# Editing a Minibinder Against Protein-Tyrosine-Phosphatase

An aspartate stood out on one helix of our target, a protein-tyrosine-phosphatase, with lysines and a tyrosine from the starting minibinder gathered around it. All the structures and binding outcomes we will follow were computed rather than measured.

The target sequence: MTASADAPFRVVFVCSGNICRSPMADVVFRHLADASGLGSRVASSSAGTGDWHVGERADHRTLEALERLGYDGSAHRARQFQYADFDRNDLVVALDRSHERVLRGWARDDDAADKIALLQSFVPDAETLDVPDPYYAGPPMFDEVLGMIERASRALFRQLEPAIRSAG

The starting binder, 71 residues long: DEYDELFEEMQREMIRLLERGDDEGPDKMLRRLKRMAGSGDPEEARMYERIYIIFKLLARLYRRRRRRRRR

The two are predicted to dock like this:
């Protein structure tokens, strides 16, 4: 197959159920790429380590938190991370250390393992390396988690931007 | 802040080497970063892991662009 001249930078964000945290990260990162004029250079997605919610929309509280900050998460449908996602993506970003550990257990070689990154590790002096799971918490936690994800996604995007611009 | 300046300086050097088509310099830098990520203080190790991941990605994308242009 002839490689496309317009092949984008590909990133997948991963949490457990793919209805709260990783859809937030995907939507935010997509927005940052679009706002920077790099929309055609980035293909972002999200997935879960589990299969409990496959086919579902993002959690309504996720959608409401996103909407309050001007994002639109309504197109999201939950899916489970597949081994092939290591090959299909340039970067695999875990939302917390438990997701990171599961992904590292699935990686069969150094090339797959070297694509795994922890979202909060891109934030200098982060107080925690984990984005908390808001699923069993009240609505204010969804806003707090989205704020954490925005800060980390902005830091990640800034550090990746030279690589994204060179993708072709 | 001081860390951000060091990171950006390292990134500019990596890009400079990659743009020349030099693979030895970038690969040596990547091996050093990977070694530092696997040892020492946990906070430093996490920092080097982050830098390693970004620089490996940068090298992969530049080399992919280089191959595309030659075709």
């Amino acid at each position: 197959m002839t490689a496309s001249a317009d092949a984008p930078f590909r990133v997948v964000f991963v949490c457990s159920g793919n209805i709260c945290r990783s859809p937030m990260a995907d939507v935010v990162f997509r927005h940052l790429a679009d706002a920077s004029g790099l929309g055609s250079r980035v293909a972002s997605s999200s997935a879960g380590t589990g299969d409990w919610h496959v086919g579902e929309r993002a959690d309504h509280r996720t959608l409401e938190a996103l909407e309050r900050l001007g994002y639109d998460g309504s197109a999201h449908r939950a899916r489970q991370f597949q081994y092939a996602d290591f090959d299909r993506n340039d970067l695999v970003v875990a939302l917390d250390r438990s997701h990171e550990r599961v992904l590292r257990g699935w990686a069969r070689d150094d090339d797959a393992a070297d694509k795994i990154a922890l979202l909060q590790s891109f934030v200098p002096d982060a107080e925690t390396l984990d984005v908390p799971d808001p699923y069993y918490a009240g609505p204010p936690m969804f806003d707090e988690v989205l704020g954490m994800i925005e800060r980390a996604s902005r830091a990640l995007f800034r550090q990746l931007e030279p690589a994204i611009r060179s993708a072709g | 802040d001081e860390y951000d300046e060091l990171f950006e300086e390292m990134q500019r050097e990596m890009i400079r080497l990659l743009e020349r088509g030099d693979d030895e310099g970038p690969d040596k830098m990547l091996r050093r970063l990977k070694r530092m990520a696997g040892s020492g203080d946990p906070e430093e190790a996490r920092m080097y892991e982050r830098i390693y991941i970004i620089f490996k990605l940068l090298a992969r994308l530049y080399r992919r662009r280089r191959r595309r242009r030659r075709r």

That aspartate was Asp114. The binder's third helix ran past it, crossed target Phe122 and Phe9, and reached Asp90 and the helix bearing Gln159 through Ala167. A script chose the edits, and each variant was compared with the baseline, the best design so far. Edited binder residues lay on the third helix unless placed elsewhere.

## 1. Positions 52 and 63

For the variant with Tyr52 to Phe and Arg63 to Thr, the predicted strength of binding persisted. Without the hydroxyl, residue 52 lost its hydrogen bond to target Asp114 but still lay against it, suggesting that the bond was dispensable. Neither side chain at 63 made lasting contact. The starting design remained the baseline.

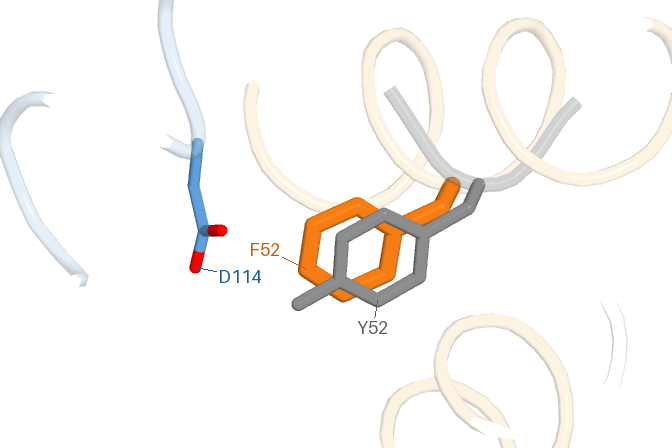
Tyr52 to Phe beside Asp114, with the old side chain gray, the new one orange and target residues blue. Here and below, any dashes link polar atoms that lie close in one sampled model; some don't hold up in repeat predictions, and the text doesn't count them.

## 2. Positions 7 and 54

Phe7 to Asn, on the first helix, with Ile54 to Leu, brought a predicted loss in affinity. Phe7 had rested against target Gln159, which asparagine only grazed. Leu54 kept isoleucine's contacts with target Phe122 and Gln159 and added Leu160. Losing the ring may have been the cost, though the edits were not separated. Neither was kept.

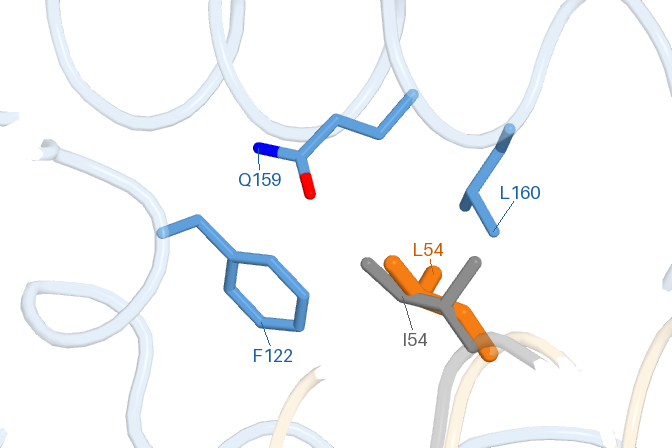
Ile54 to Leu among target Phe122, Gln159 and Leu160.

## 3. Positions 54 and 57

With Ile54 to Glu and Leu57 to Arg, binding was expected to decrease sharply, and the binder could not be placed reliably. Ile54 had covered target Phe122 and Gln159, while Leu57 had covered Phe9 and Asp90. Burying charges against those aromatic rings would plausibly cost more in lost hydration than it repaid. The baseline stood.

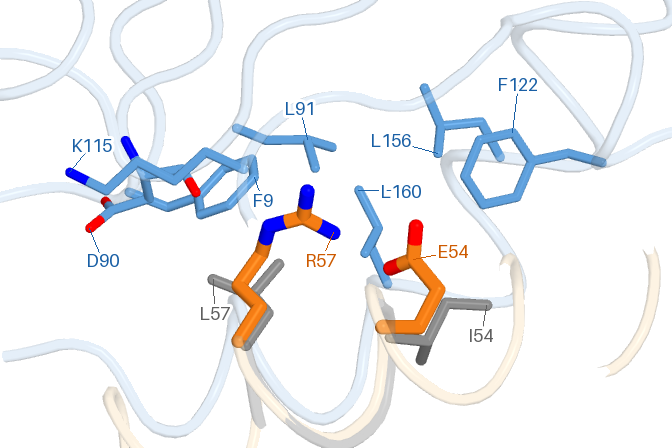
Leu57 to Arg and Ile54 to Glu, overlaid on the earlier design's pose near target Phe9, Asp90 and Phe122.

## 4. Positions 46 and 65

The binder with Arg46 to Leu and Arg65 to His was predicted to bind less avidly than the baseline. The arginines had only brushed target Leu129 and Ser166, whereas Leu46 settled against Leu129 and His65 against Ala167. Binder Tyr52, however, no longer lay against target Asp114. These contacts did not clearly explain the decline, and both edits were dropped.

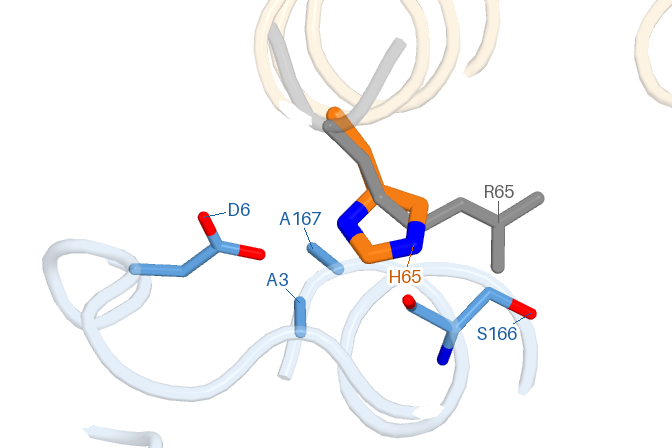
Arg65 to His near target Ser166 and Ala167.

## 5. Positions 15, 60 and 64

As a result of Ile15 to Val on the first helix, Arg60 to His and Arg64 to Lys, predicted affinity was lost. Val15 made a faint new contact with target Pro162, and Lys64 preserved the salt bridge to Asp90. His60 gave up arginine's hydrogen bond to the Asp90 backbone and its contact with target Lys115. The pose shifted, pulling binder Lys34 and Tyr52 off Asp114, which may have contributed. We kept the baseline.

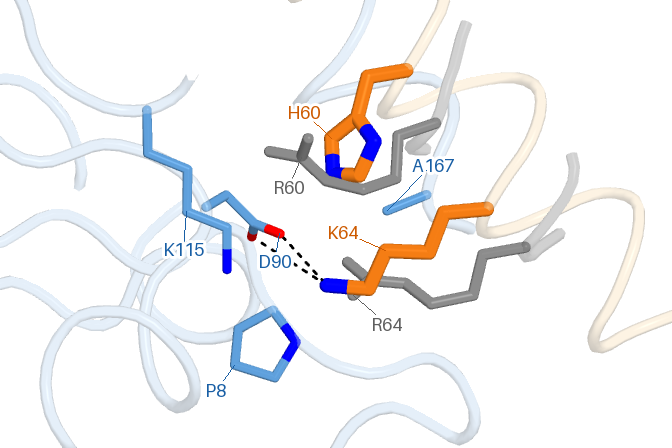
Arg64 to Lys and Arg60 to His near target Asp90 and Lys115.

## 6. Positions 52 and 56

For the variant with Tyr52 to Phe and Lys56 to Arg, the predicted strength of binding grew. Both residues still lay against target Asp114, though Phe52 lacked the hydrogen bond. Arg56 moved the salt bridge from Asp114 to target Asp111, which binder Arg60 also engaged. Since Phe52 had appeared in a neutral variant, arginine's longer reach was the likelier cause. Both edits entered the baseline.

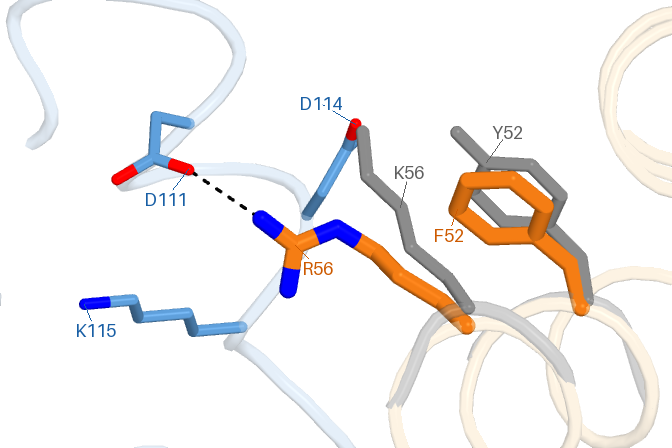
Lys56 to Arg and Tyr52 to Phe beside target Asp111, Asp114 and Lys115.

## 7. Positions 11 and 52

Gln11 to Leu, on the first helix, with Phe52 to Asn, gave a large predicted loss in affinity. Leu11, like the glutamine, only skimmed target Pro162. Asn52 lost the ring's contact with Asp114, and binder Lys34 lost its salt bridge to target Asp110. A small polar residue perhaps could not support this edge of the interface. Neither edit survived.

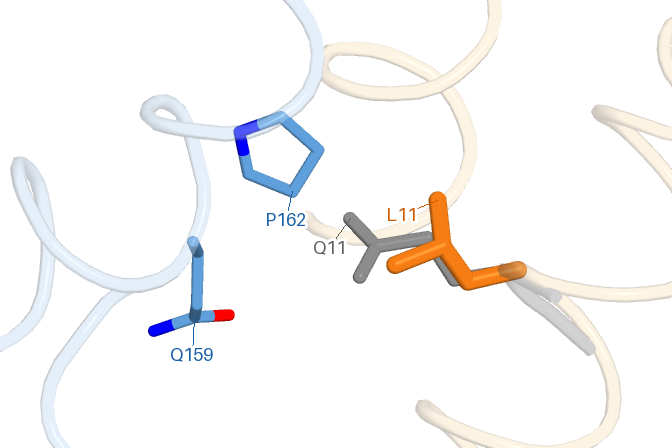
Gln11 to Leu near target Gln159 and Pro162.

## 8. Positions 7, 52 and 58

Once Phe7 to Glu on the first helix, Phe52 to Asn and Leu58 to Phe were combined, binding was expected to decrease. Residue 7 still grazed target Gln159, and residue 58 still met Ala163. Asn52 again left Asp114, while binder Lys34 lost its bridges to Asp110 and Asp114. The recurrence pointed toward the missing ring at 52, without isolating it. The baseline held.

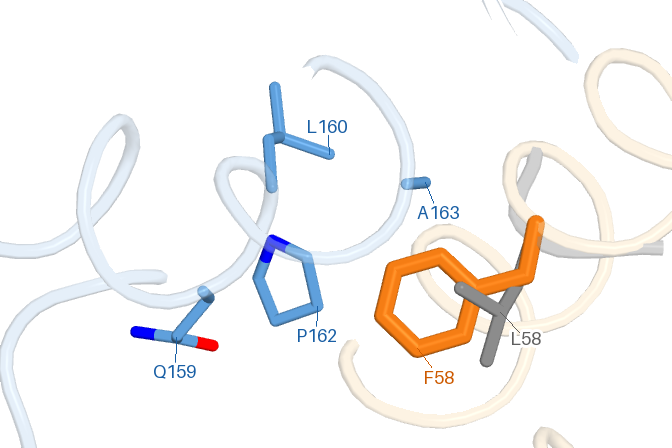
Leu58 to Phe near target Gln159, Leu160, Pro162 and Ala163.

## 9. Positions 49 and 56

The binder with Glu49 to Gln and Arg56 to His was predicted to bind about as avidly as the baseline. Gln49 gave up both a salt bridge to target Arg104 and an unfavorable closeness to Glu100. His56 stayed against Asp114 but lost the Asp111 bridge. Relieved repulsion may have offset the lost attractions. The baseline was unchanged.

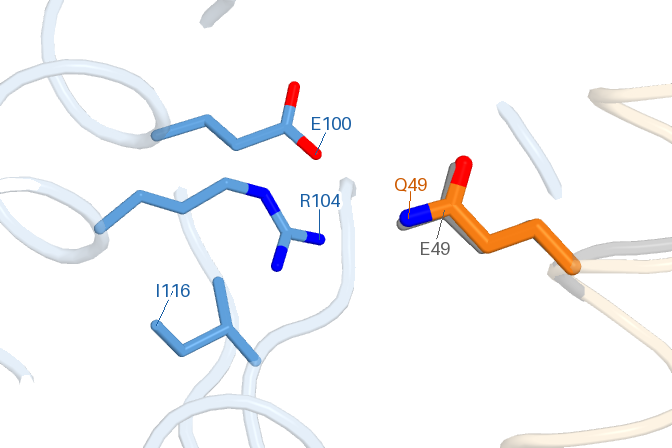
Glu49 to Gln near target Glu100, Arg104 and Ile116.

## 10. Positions 57, 64 and 68

As a result of Leu57 to Met, Arg64 to Ala and Arg68 to Glu, much predicted affinity was lost. Met57 retained target Phe9, Asp90 and Leu160 but lost Leu91. Ala64 could not keep the salt bridge to Asp90. Residue 68 exchanged a hydrogen bond to the Ala167 backbone for a like charge near target Asp6. Removing positive charge from these acidic surroundings probably hurt, and all three edits were discarded.

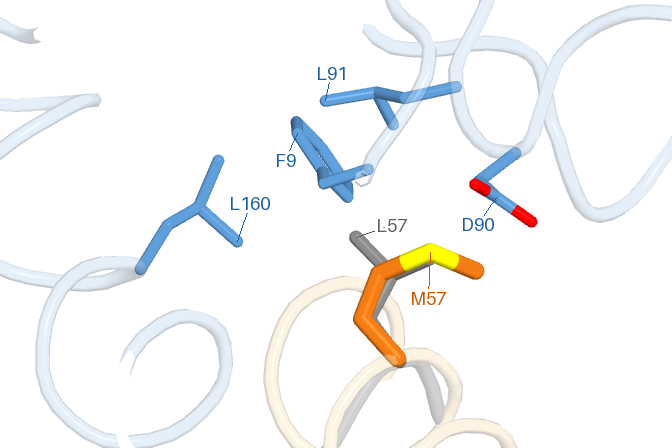
Leu57 to Met among target Phe9, Asp90, Leu91 and Leu160.

## 11. Position 34

For the variant with Lys34 to Asn, on the second helix, the predicted strength of binding shrank. Lysine had bridged target Asp110 and Asp114, but the shorter, neutral asparagine held neither, and the pose shifted. Binder Arg56 picked up a bridge to Asp114, apparently without making up the difference. This lone edit suggested that Lys34 helped anchor the binder, and the lysine stayed.

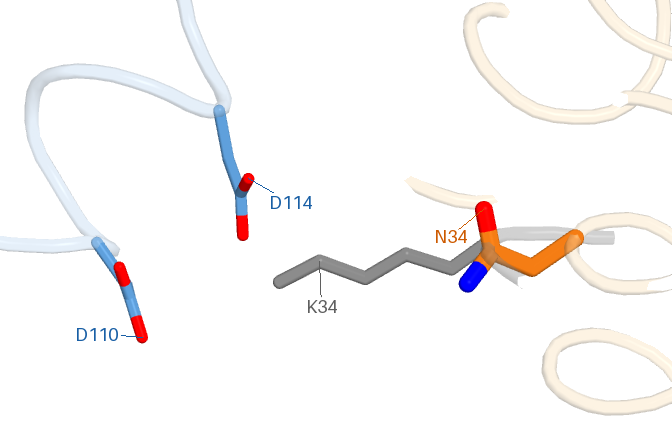
Lys34 to Asn near target Asp110 and Asp114.

## 12. Positions 50 and 61

Arg50 to Val with Leu61 to Asn produced essentially no change in predicted affinity. Val50 lost hydrogen bonds to target Gln159 and the Ser121 backbone, yet nestled against Ser121 and Phe122. Asn61 left target Phe9 and formed hydrogen bonds to Ser166 and the Ala163 backbone. Polar and nonpolar contacts seemed to trade evenly, and we kept the baseline.

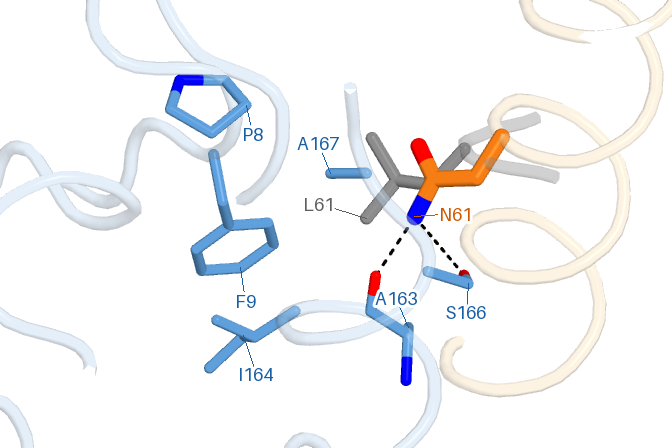
Leu61 to Asn near target Phe9, Ala163, Ser166 and Ala167.

## 13. Position 57

With Leu57 to Val alone, binding was expected to increase relative to the baseline. Valine kept target Phe9, Leu91 and Leu160 while withdrawing from Asp90. Binder Arg60 switched its salt bridge from Asp111 to Asp90, and binder Leu61 reached target Ile164. The compact side chain plausibly fitted the hydrophobic patch without crowding the neighboring carboxylate. Val57 joined the baseline.

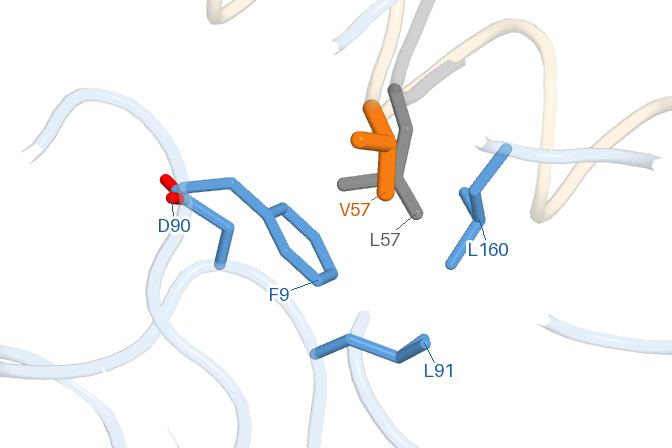
Leu57 to Val among target Phe9, Asp90, Leu91 and Leu160.

## 14. Positions 54 and 61

The binder with Ile54 to Tyr and Leu61 to Met was predicted to bind about as avidly as the baseline. Tyr54 left target Phe122 and spread onto Pro162 and Ala163, while binder Ile53 took up Phe122. Met61 kept target Phe9 but traded Pro8, Ala163 and Ile164 for Ala167. The packing appeared to rearrange without improving, and neither edit was adopted.

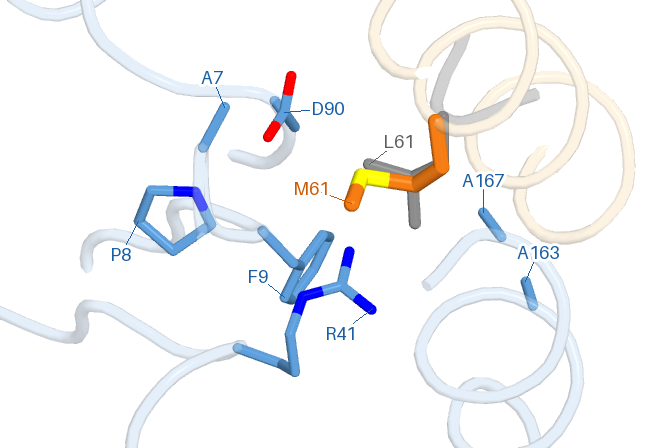
Leu61 to Met near target Pro8, Phe9, Ala163 and Ala167.

## 15. Position 43

As a result of Glu43 to Lys, predicted affinity was neither gained nor lost. Neither side chain touched the target consistently, which probably explained why even a charge reversal mattered so little. Glu43 remained.

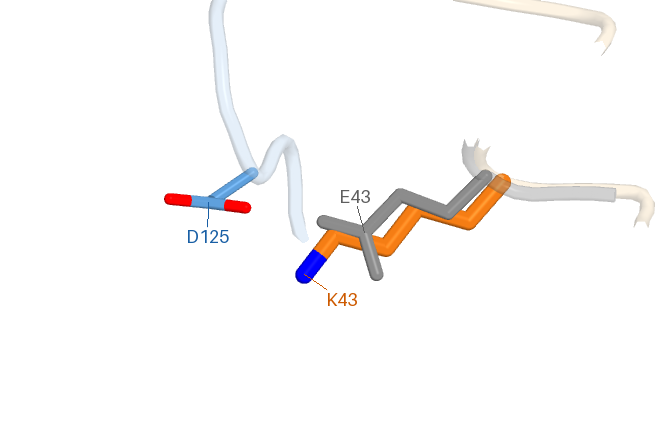
Glu43 to Lys with target Asp125.

## 16. Positions 11, 49 and 62

For the variant with Gln11 to Phe on the first helix, Glu49 to Arg and Tyr62 to Met, the predicted strength of binding grew. Phe11 extended the contact with target Pro162 onto Ala163. Arg49 removed the repulsion with Glu100 and hydrogen-bonded to the backbones of Ala113 and Ile116, despite approaching positive Arg104. Met62 lost tyrosine's hydrogen bond to Ser166 and only brushed it and Ala167. The gains at 11 and 49 plausibly outweighed that loss, and all three edits entered the baseline.

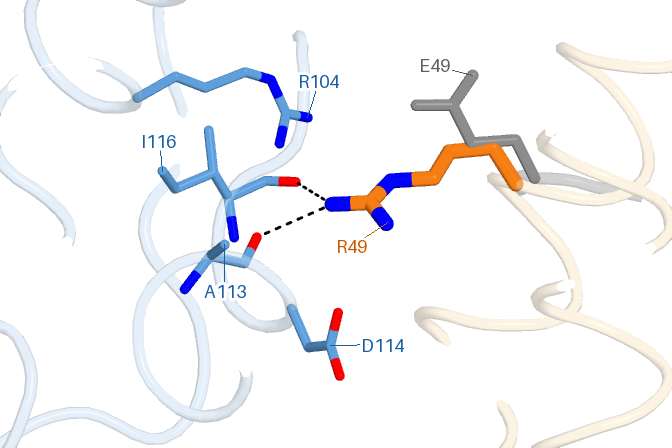
Glu49 to Arg among target Arg104, Ala113, Asp114 and Ile116.

## 17. Positions 49, 61 and 65

Arg49 to Ala, Leu61 to Tyr and Arg65 to Thr together brought a large predicted loss in affinity. Ala49 surrendered the backbone hydrogen bonds, and Thr65 lost one to target Ser166. Tyr61 left Ile164 for target Pro8, Asp90 and a hydrogen bond to the Ala7 backbone. Binder Lys34 also released Asp110 and Asp114. With polar anchors gone at both ends, no single edit could be blamed. The baseline stood.

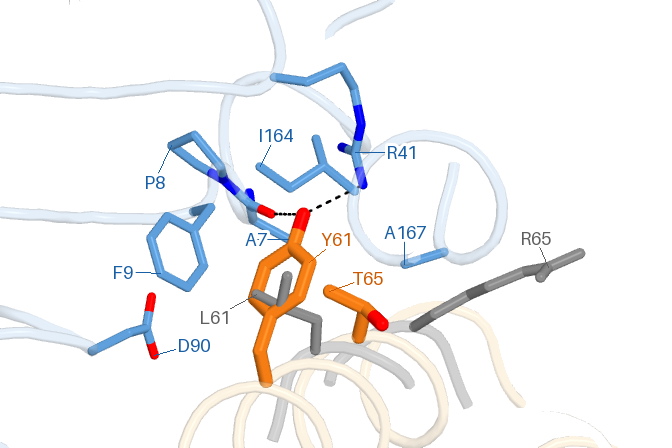
Leu61 to Tyr and Arg65 to Thr near target Ala7, Phe9, Asp90 and Ala167.

## What the target wanted

The best design was variant 16, carrying Gln11 to Phe, Glu49 to Arg, Tyr52 to Phe, Lys56 to Arg, Leu57 to Val and Tyr62 to Met. It had a confidently modelled interface and was predicted to bind far better than the start.

Its sequence: DEYDELFEEMFREMIRLLERGDDEGPDKMLRRLKRMAGSGDPEEARMYRRIFIIFRVLARLMRRRRRRRRR

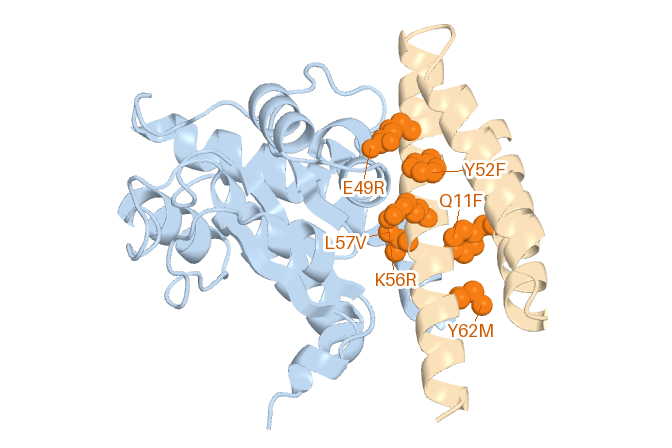
The final complex, with the target pale blue, the binder pale orange and side chains changed from the start as orange spheres.

The predictions favored a hydrophobic core along the third helix: Ile53 on target Leu91 and Ala117, Ile54 on Phe122, and a compact Val57 on Phe9 and Leu160. Beside it, position 61 accepted leucine, methionine or asparagine, at least with their companion edits.

Around that core, they favored long, positive side chains: binder Lys34 toward target Asp110 and Asp114, Arg56 toward Asp111, and Arg60 and Arg64 toward Asp90. Rings suited position 52 against Asp114 and position 11 against Pro162, while Arg49 and Arg65 reached the target's backbone. Most of this evidence came from combined edits, with the cleanest support for Lys34 and Val57.

The predictions argued against charging the core at 54 and 57, replacing the ring at 52 with a small polar residue, and stripping positive charge from binder residues that faced the target's aspartates.